Interviewer: The site on the flagellar protein FliT from Aeromonadaceae is a largely helical surface where acidic side chains, arginines and nonpolar groups lie close together. How does a nanobody satisfy such mixed chemistry?

The target sequence is: MTPLDELSELDTRLLAALQQPDSLEPGWLDQQLARRAALLARVIEQAQVSAEQASELVARSRRVKEAAEQTRQWFADRLARMQKGRRSVKAYQNIKRNQE

The starting nanobody is: QVQLVESVGGLVQPGDSLRLSCAASGPTYRIDAMAWFRQVPGKEREFVSHILFSGRTEYADSVEGRFTISRDSAKRTVYLQMNTLAPEDTAAYYCAAKIYLSGDLQDPETYDSWGQGTLVTVSS

The predicted pose of the binder on its target:
């Protein structure tokens, strides 16, 4: 399997997984992006790619970047909601205690 | 940790068909490829077939046209449909999973998780 084929398989896996971010383990995304960077470097070093293949790779790389950014935003929003919930519960508990 | 459980094999006659399944559990989203290997006692494990996450498949020359690898829509169970079985197909069949796609997928040492194996016997 060529480095270009491996990169295509990895990107298919990434794009599918990033549509379901709630099932991902911590650090998985960073590990996959590191794998991707290494494979992309091998593709650039070794492969003679056609103009069509290069254009498709650029477009797919944009899609992967966008999906990764959306996933990071999803995690950031989830964390913010969890911390807001903790403060709301704490504030409610303080109000109840003060009214007694 | 991905865990793999193969279906029960069987004893069949030459020319018969048999279908094996392998169910994956645990962090299955980490699986980039699933494969079947087989082993005759005293010999090394032999590649039979693999299926990649994309659905792309490959077969050993000895089984191409007779065996078909497939999987369910949830991509957690892989199947091996074995048609036109011959005595030379008698072996222990093993399911394997690869966590990160790399290396030679026909090499059993490339794979990270293995089932316990299931015996298929084709009578002579």
């Amino acid at each position: 399997m060529t480095p270009l084929d491996e990169l295509s398989e990895l990107d298919t896996r990434l794009l599918a997984a990033l549509q379901q971010p709630d099932s991902l383990e911590p650090g998985w995304l960073d590990q996959q992006l590191a794998r991707r960077a290494a494979l992309l470097a091998r593709v650039i070093e070794q492969a003679q790619v056609s103009a069509e293949q290069a254009s498709e790779l650029v477009a797919r790389s944009r899609r992967v970047k966008e999906a990764a950014e959306q996933t990071r935003q999803w995690f950031a929003d989830r964390l913010a909601r969890m911390q807001k919930g903790r403060r709301s519960v704490k504030a409610y508990q303080n109000i109840k205690r003060n009214q007694e | 940790q991905v865990q793999l459980v193969e279906s029960v094999g069987g004893l069949v006659q030459p020319g018969d068909s048999l279908r094996l399944s392998c169910a994956a559990s645990g962090p299955t989203y980490r699986i980039d490829a699933m494969a079947w290997f087989r082993q005759v006692p005293g010999k090394e494990r032999e590649f039979v077939s693999h299926i990649l996450f994309s659905g792309r498949t490959e077969y050993a020359d000895s089984v191409e046209g007779r065996f078909t690898i497939s999987r369910d829509s949830a991509k957690r169970t892989v199947y091996l449909q074995m048609n036109t079985l011959a005595p030379e197909d008698t072996a222990a069949y093993y399911c394997a999973a690869k966590i990160y796609l790399s290396g030679d997928l026909q090499d059993p040492e490339t794979y990270d998780s293995w089932g316990q194996g299931t015996l298929v016997t084709v009578s002579s």

Designer: It initially sets CDR1 against the target's R13, L24, E25, W28 and R35, CDR2 along the helix from D5 to A16, and CDR3 against M1, E9, Q31, Q32 and R35. Numbering runs sequentially along each chain. All structures and effects here are computed predictions about the interface, not measurements. Each mutant is compared with the parent, the best design so far.

Interviewer: What does R30→E do in CDR1?

Designer: Predicted binding is about the same, so the parent stays. The arginine only grazes the target's R13, E25 and W28, and glutamate is similarly peripheral. The binder's S54 gains a backbone hydrogen bond to target E9, without evident benefit.

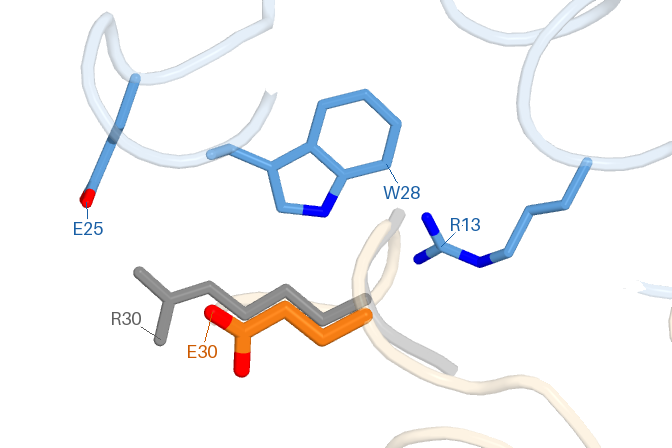
R30→E near target R13, E25 and W28, with the old side chain gray, the new one orange and target residues blue. Each close-up shows one of several predicted models, with close polar atoms joined by dashes; the text goes by what most predictions agree on, which may be fewer bonds.

Interviewer: And M34→V, in the same loop?

Designer: Computed binding hardly moves, and methionine stays. Neither residue makes lasting contact with FliT. CDR1 gains some packing while CDR3 loses contacts with target Q32 and R35, and these shifts may cancel.

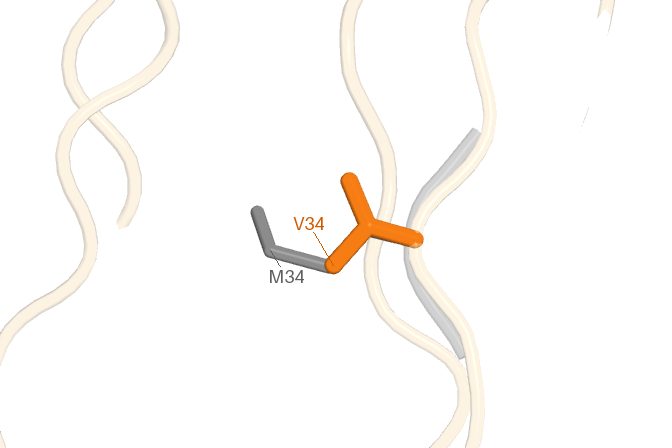
M34→V, with no target residue close enough to draw.

Interviewer: What about L101→R in CDR3?

Designer: It is predicted to bind worse. Leucine lies against the target's M1 and E9, and its backbone hydrogen-bonds to R35. Arginine might seem a partner for E9, but the mutant has no reliable placement, so I can only infer that this spot prefers a nonpolar group.

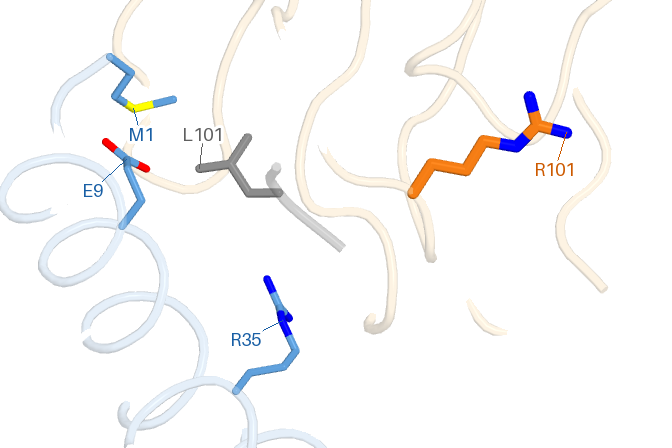
L101→R overlaid on the parent's pose, near target M1, E9 and R35.

Interviewer: How does F53→L fare in CDR2?

Designer: Computed binding goes down. The phenyl ring covers the target's T12, R13 and A16. Leucine is also hydrophobic but offers no broad, flat face, which may matter, though its position is too uncertain to tell.

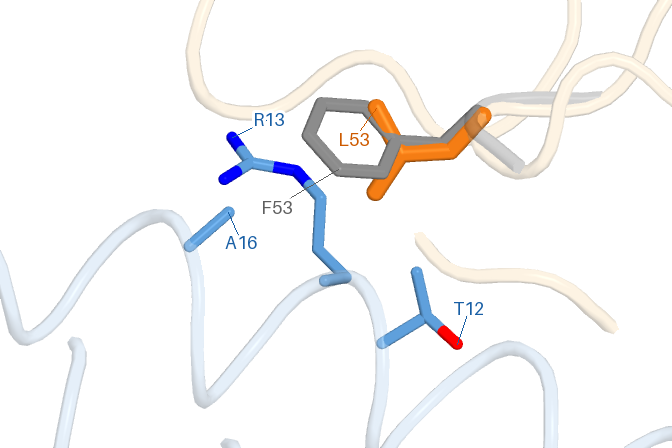
F53→L overlaid on the parent's pose, near target T12, R13 and A16.

Interviewer: And next door, S54→T?

Designer: The predicted effect is negative. Serine hydrogen-bonds to the target's E9. Threonine retains a hydroxyl, but its extra methyl could crowd or turn it. That is a guess, since the mutant's binding geometry is unresolved.

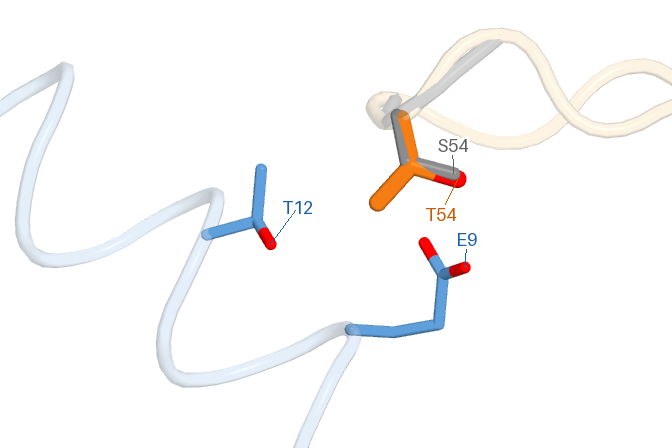
S54→T overlaid on the parent's pose, near target E9 and T12.

Interviewer: What happens with F53→I?

Designer: Predicted binding is weaker, and we keep phenylalanine. No trustworthy arrangement emerges, but like leucine, isoleucine probably cannot replace the ring's coverage of the target helix.

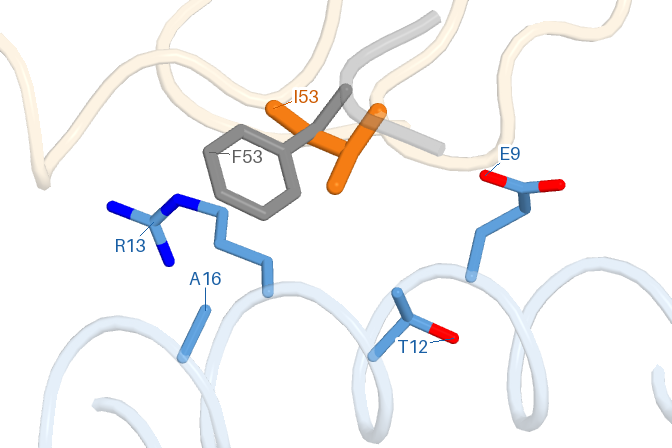
F53→I near target E9, T12, R13 and A16.

Interviewer: And Y100→E in CDR3?

Designer: This mutant is predicted to bind better and becomes the parent. Tyrosine hydrogen-bonds to the target's Q31 and Q32 and rests against Q32 and R35. Glutamate still lies along R35 and adds a salt bridge to it, which plausibly outweighs losing the ring. Meanwhile, the binder's R30 and D32 gain packing on target W28 and R13, respectively, and its L101 loses the backbone bond to R35.

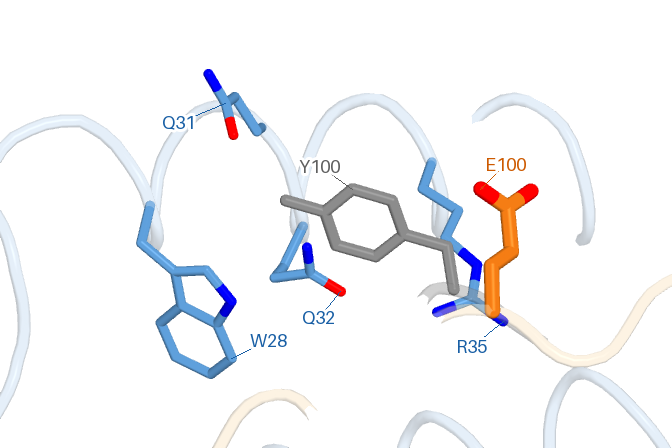
Y100→E near target W28, Q31, Q32 and R35.

Interviewer: What does I99→L do beside it?

Designer: Computed binding goes up, so leucine is carried forward. Isoleucine merely brushes the target's R13 and R35, and leucine only R13. Elsewhere, the binder's R56 gains a salt bridge to target E9 while its R30 loses one to E25. These contacts don't clearly explain the gain.

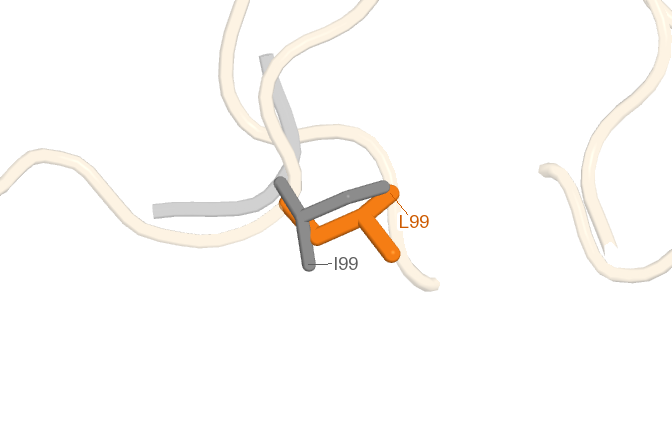
I99→L, with no target residue close enough to draw.

Interviewer: Back in CDR1, what about D32→G?

Designer: It is predicted to bind much more tightly and becomes the new parent. Aspartate forms salt bridges with the target's R13 and R35, whereas glycine scarcely reaches R13. But the backbones of the binder's R30 and L99 now hydrogen-bond to R13, and its Y29 gains packing on target A17. I infer that removing the side chain lets the loops settle around R13. The binder's E100 pairs with both arginines in this mutant, so their charges still have a partner.

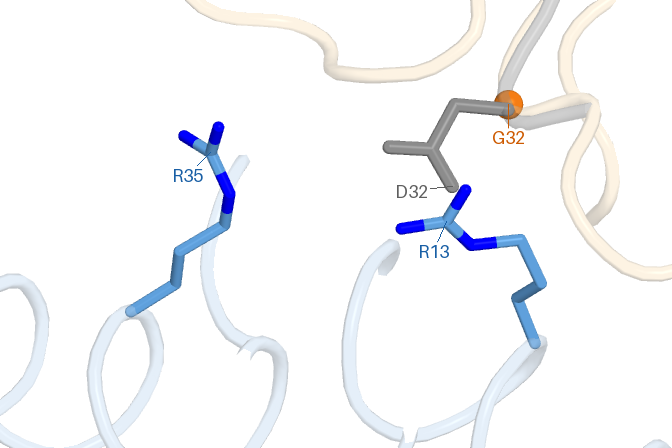
D32→G near target R13 and R35.

Interviewer: How about R56→H in CDR2?

Designer: Predicted binding is far weaker. Arginine makes a salt bridge with the target's D5. Histidine is shorter and mostly neutral, so it probably cannot keep that pairing, although the mutant cannot be placed with confidence.

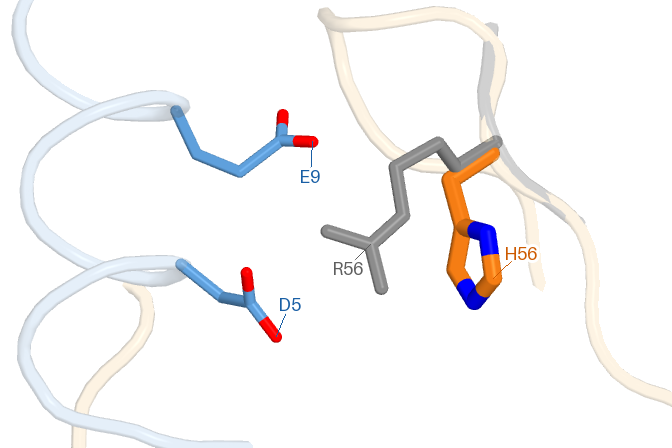
R56→H overlaid on the parent's pose, near target D5 and E9.

Interviewer: And L52→H in that loop?

Designer: Computed binding drops sharply. Leucine rests against the target's E9, whose side chain has a nonpolar stem beneath its charge. A rigid, polar ring may fit there poorly, but there is no dependable structure to confirm it.

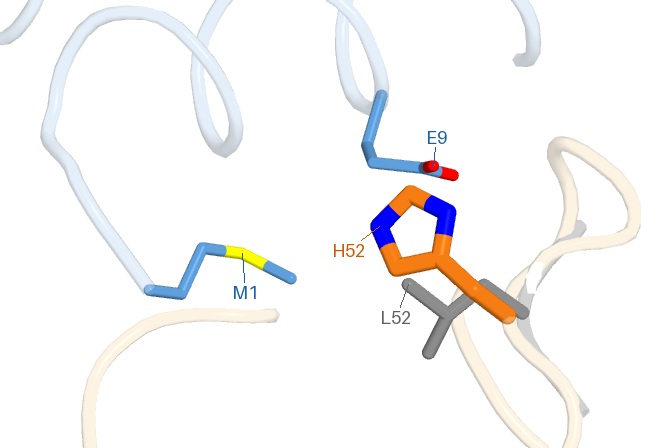
L52→H overlaid on the parent's pose, near target M1 and E9.

Interviewer: What does R30→M do?

Designer: The predicted effect is neutral, so arginine stays. Methionine preserves the backbone bond to target R13 and the packing on W28, and replaces a salt bridge to E25 with simple packing. As with the earlier glutamate, charge here seems to matter little.

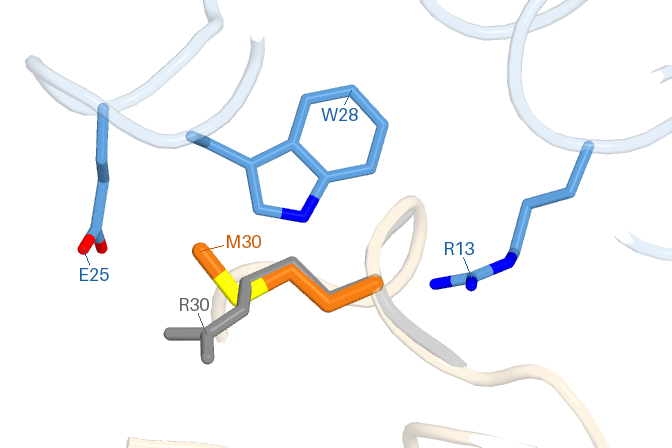
R30→M near target R13, E25 and W28.

Interviewer: How does F53→L behave in the present parent?

Designer: It is predicted to bind far worse. Leucine touches the target's T12 and R13 but loses the ring's contact with A16, and the binder's S102 loses a backbone hydrogen bond to target E6. This supports the idea that the patch needs a broad side chain.

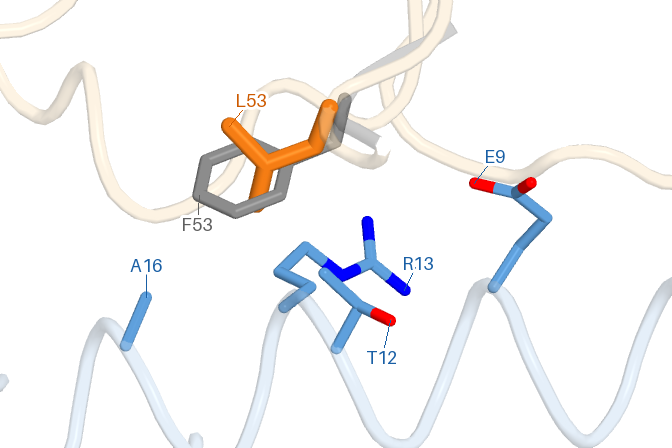
F53→L near target E9, T12, R13 and A16.

Interviewer: And Y29→F in CDR1?

Designer: It is predicted to bind more weakly. Tyrosine packs against the target's A17, L24 and W28 and hydrogen-bonds to the backbone of E25. Phenylalanine keeps the packing, adds S23 and gains a backbone bond to R13, but loses the E25 bond. The binder's R30 also loses its hold on R13 and W28, suggesting that the hydroxyl helps position the loop.

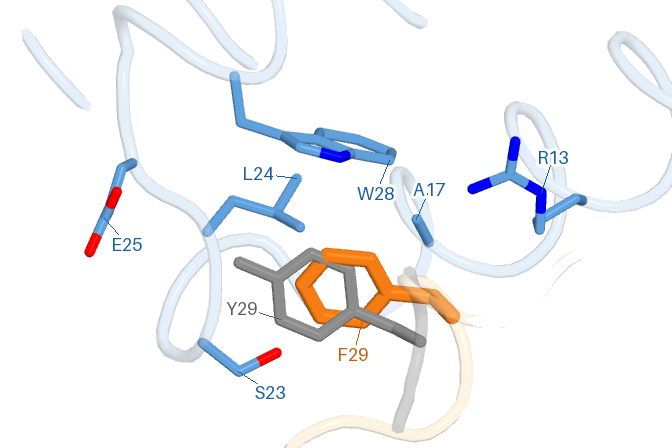
Y29→F near target R13, A17, S23, L24, E25 and W28.

Interviewer: What about L101→E?

Designer: The predicted effect is strongly negative. Glutamate would put an acid beside the target's E9, in place of leucine's packing on M1 and E9. The mutant's placement is uncertain, and since arginine also lowers computed binding, lost nonpolar contact is a likelier common cause than repulsion.

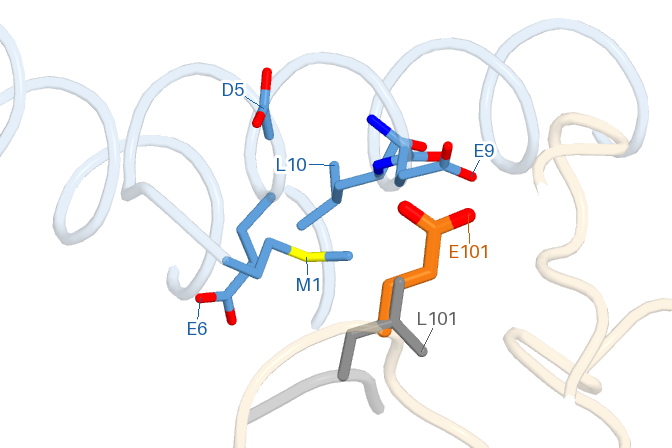
L101→E overlaid on the parent's pose, near target M1, D5, E6, E9 and L10.

Interviewer: And F53→Y?

Designer: Predicted binding is essentially unchanged, and the parent stands. Tyrosine covers the same target residues, T12, R13 and A16. The ring appears to be what counts, with the hydroxyl merely tolerated.

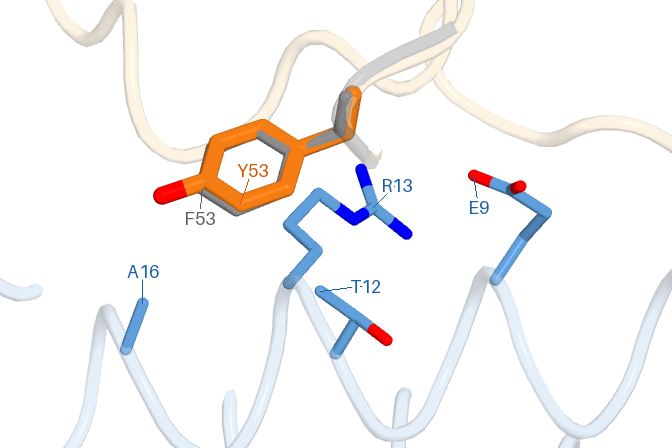
F53→Y near target E9, T12, R13 and A16.

Interviewer: What does S54→G do?

Designer: Computed binding goes down steeply. Serine holds the target's E9 through both backbone and side chain, and glycine keeps only the backbone bond. Taken with threonine, this suggests a need for a hydroxyl without added bulk.

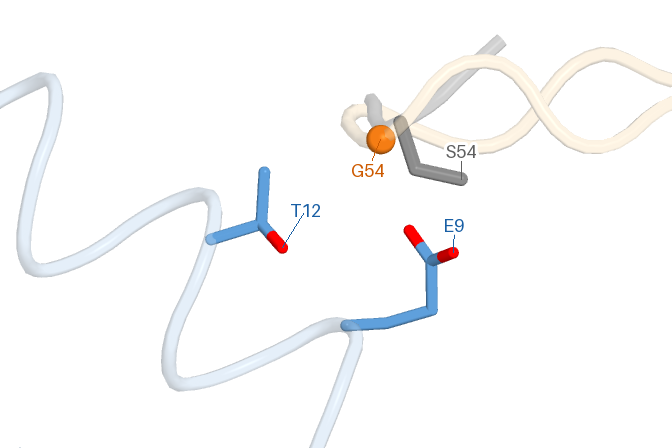
S54→G near target E9 and T12.

Interviewer: And L105→I in CDR3?

Designer: Computed binding is about level, so leucine remains. It packs against the target's M1, which isoleucine only skims, so this contact seems to contribute little.

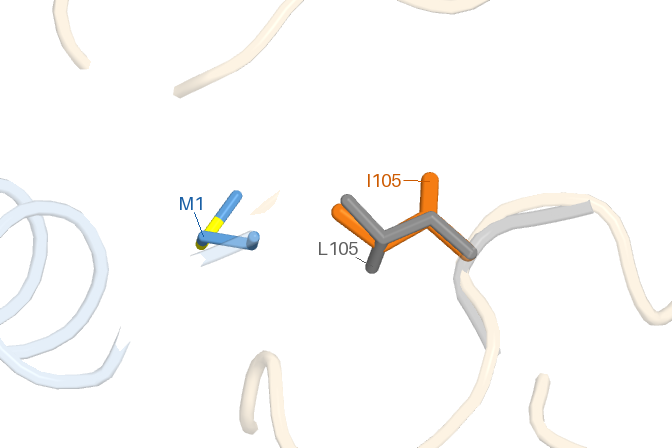
L105→I near target M1.

Interviewer: Which design comes out best overall?

Designer: The one carrying D32→G/I99→L/Y100→E. It is predicted to bind far better than the starting nanobody, with a confidently modelled interface.

Its sequence is: QVQLVESVGGLVQPGDSLRLSCAASGPTYRIGAMAWFRQVPGKEREFVSHILFSGRTEYADSVEGRFTISRDSAKRTVYLQMNTLAPEDTAAYYCAAKLELSGDLQDPETYDSWGQGTLVTVSS

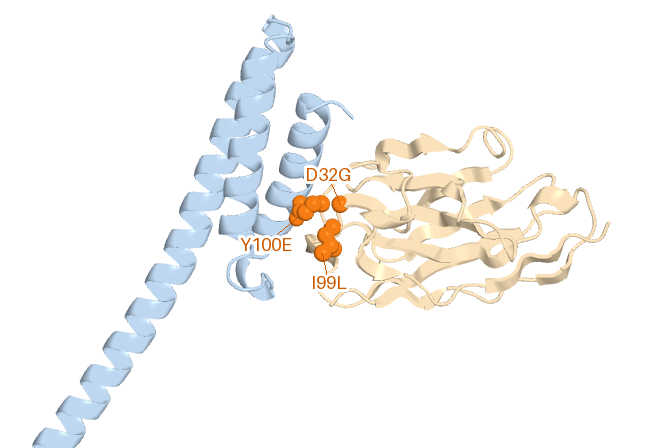
The final complex, with the target pale blue, the binder pale orange and side chains that differ from the start as orange spheres.

Interviewer: So what does this target want from a binder?

Designer: The predictions favor an acid at binder position 100 to meet the target's R13 and R35, and glycine at 32, apparently leaving room for backbone bonds to R13. Leucine is preferred to isoleucine at 99, for unclear reasons. They favor tyrosine at 29, with its bond to the target's E25 backbone, and an aromatic ring at 53 across T12, R13 and A16. Along the target's acidic stretch, they favor arginine at 56 for D5, serine at 54 for E9, and leucines at 52 and 101 for packing.

Positions 30, 34 and 105 tolerate the mutations tried. The predictions argue against an aliphatic side chain at 53, either charge at 101, histidine at 52 or 56, removing the hydroxyl at 29 or 54, and adding a branch at 54.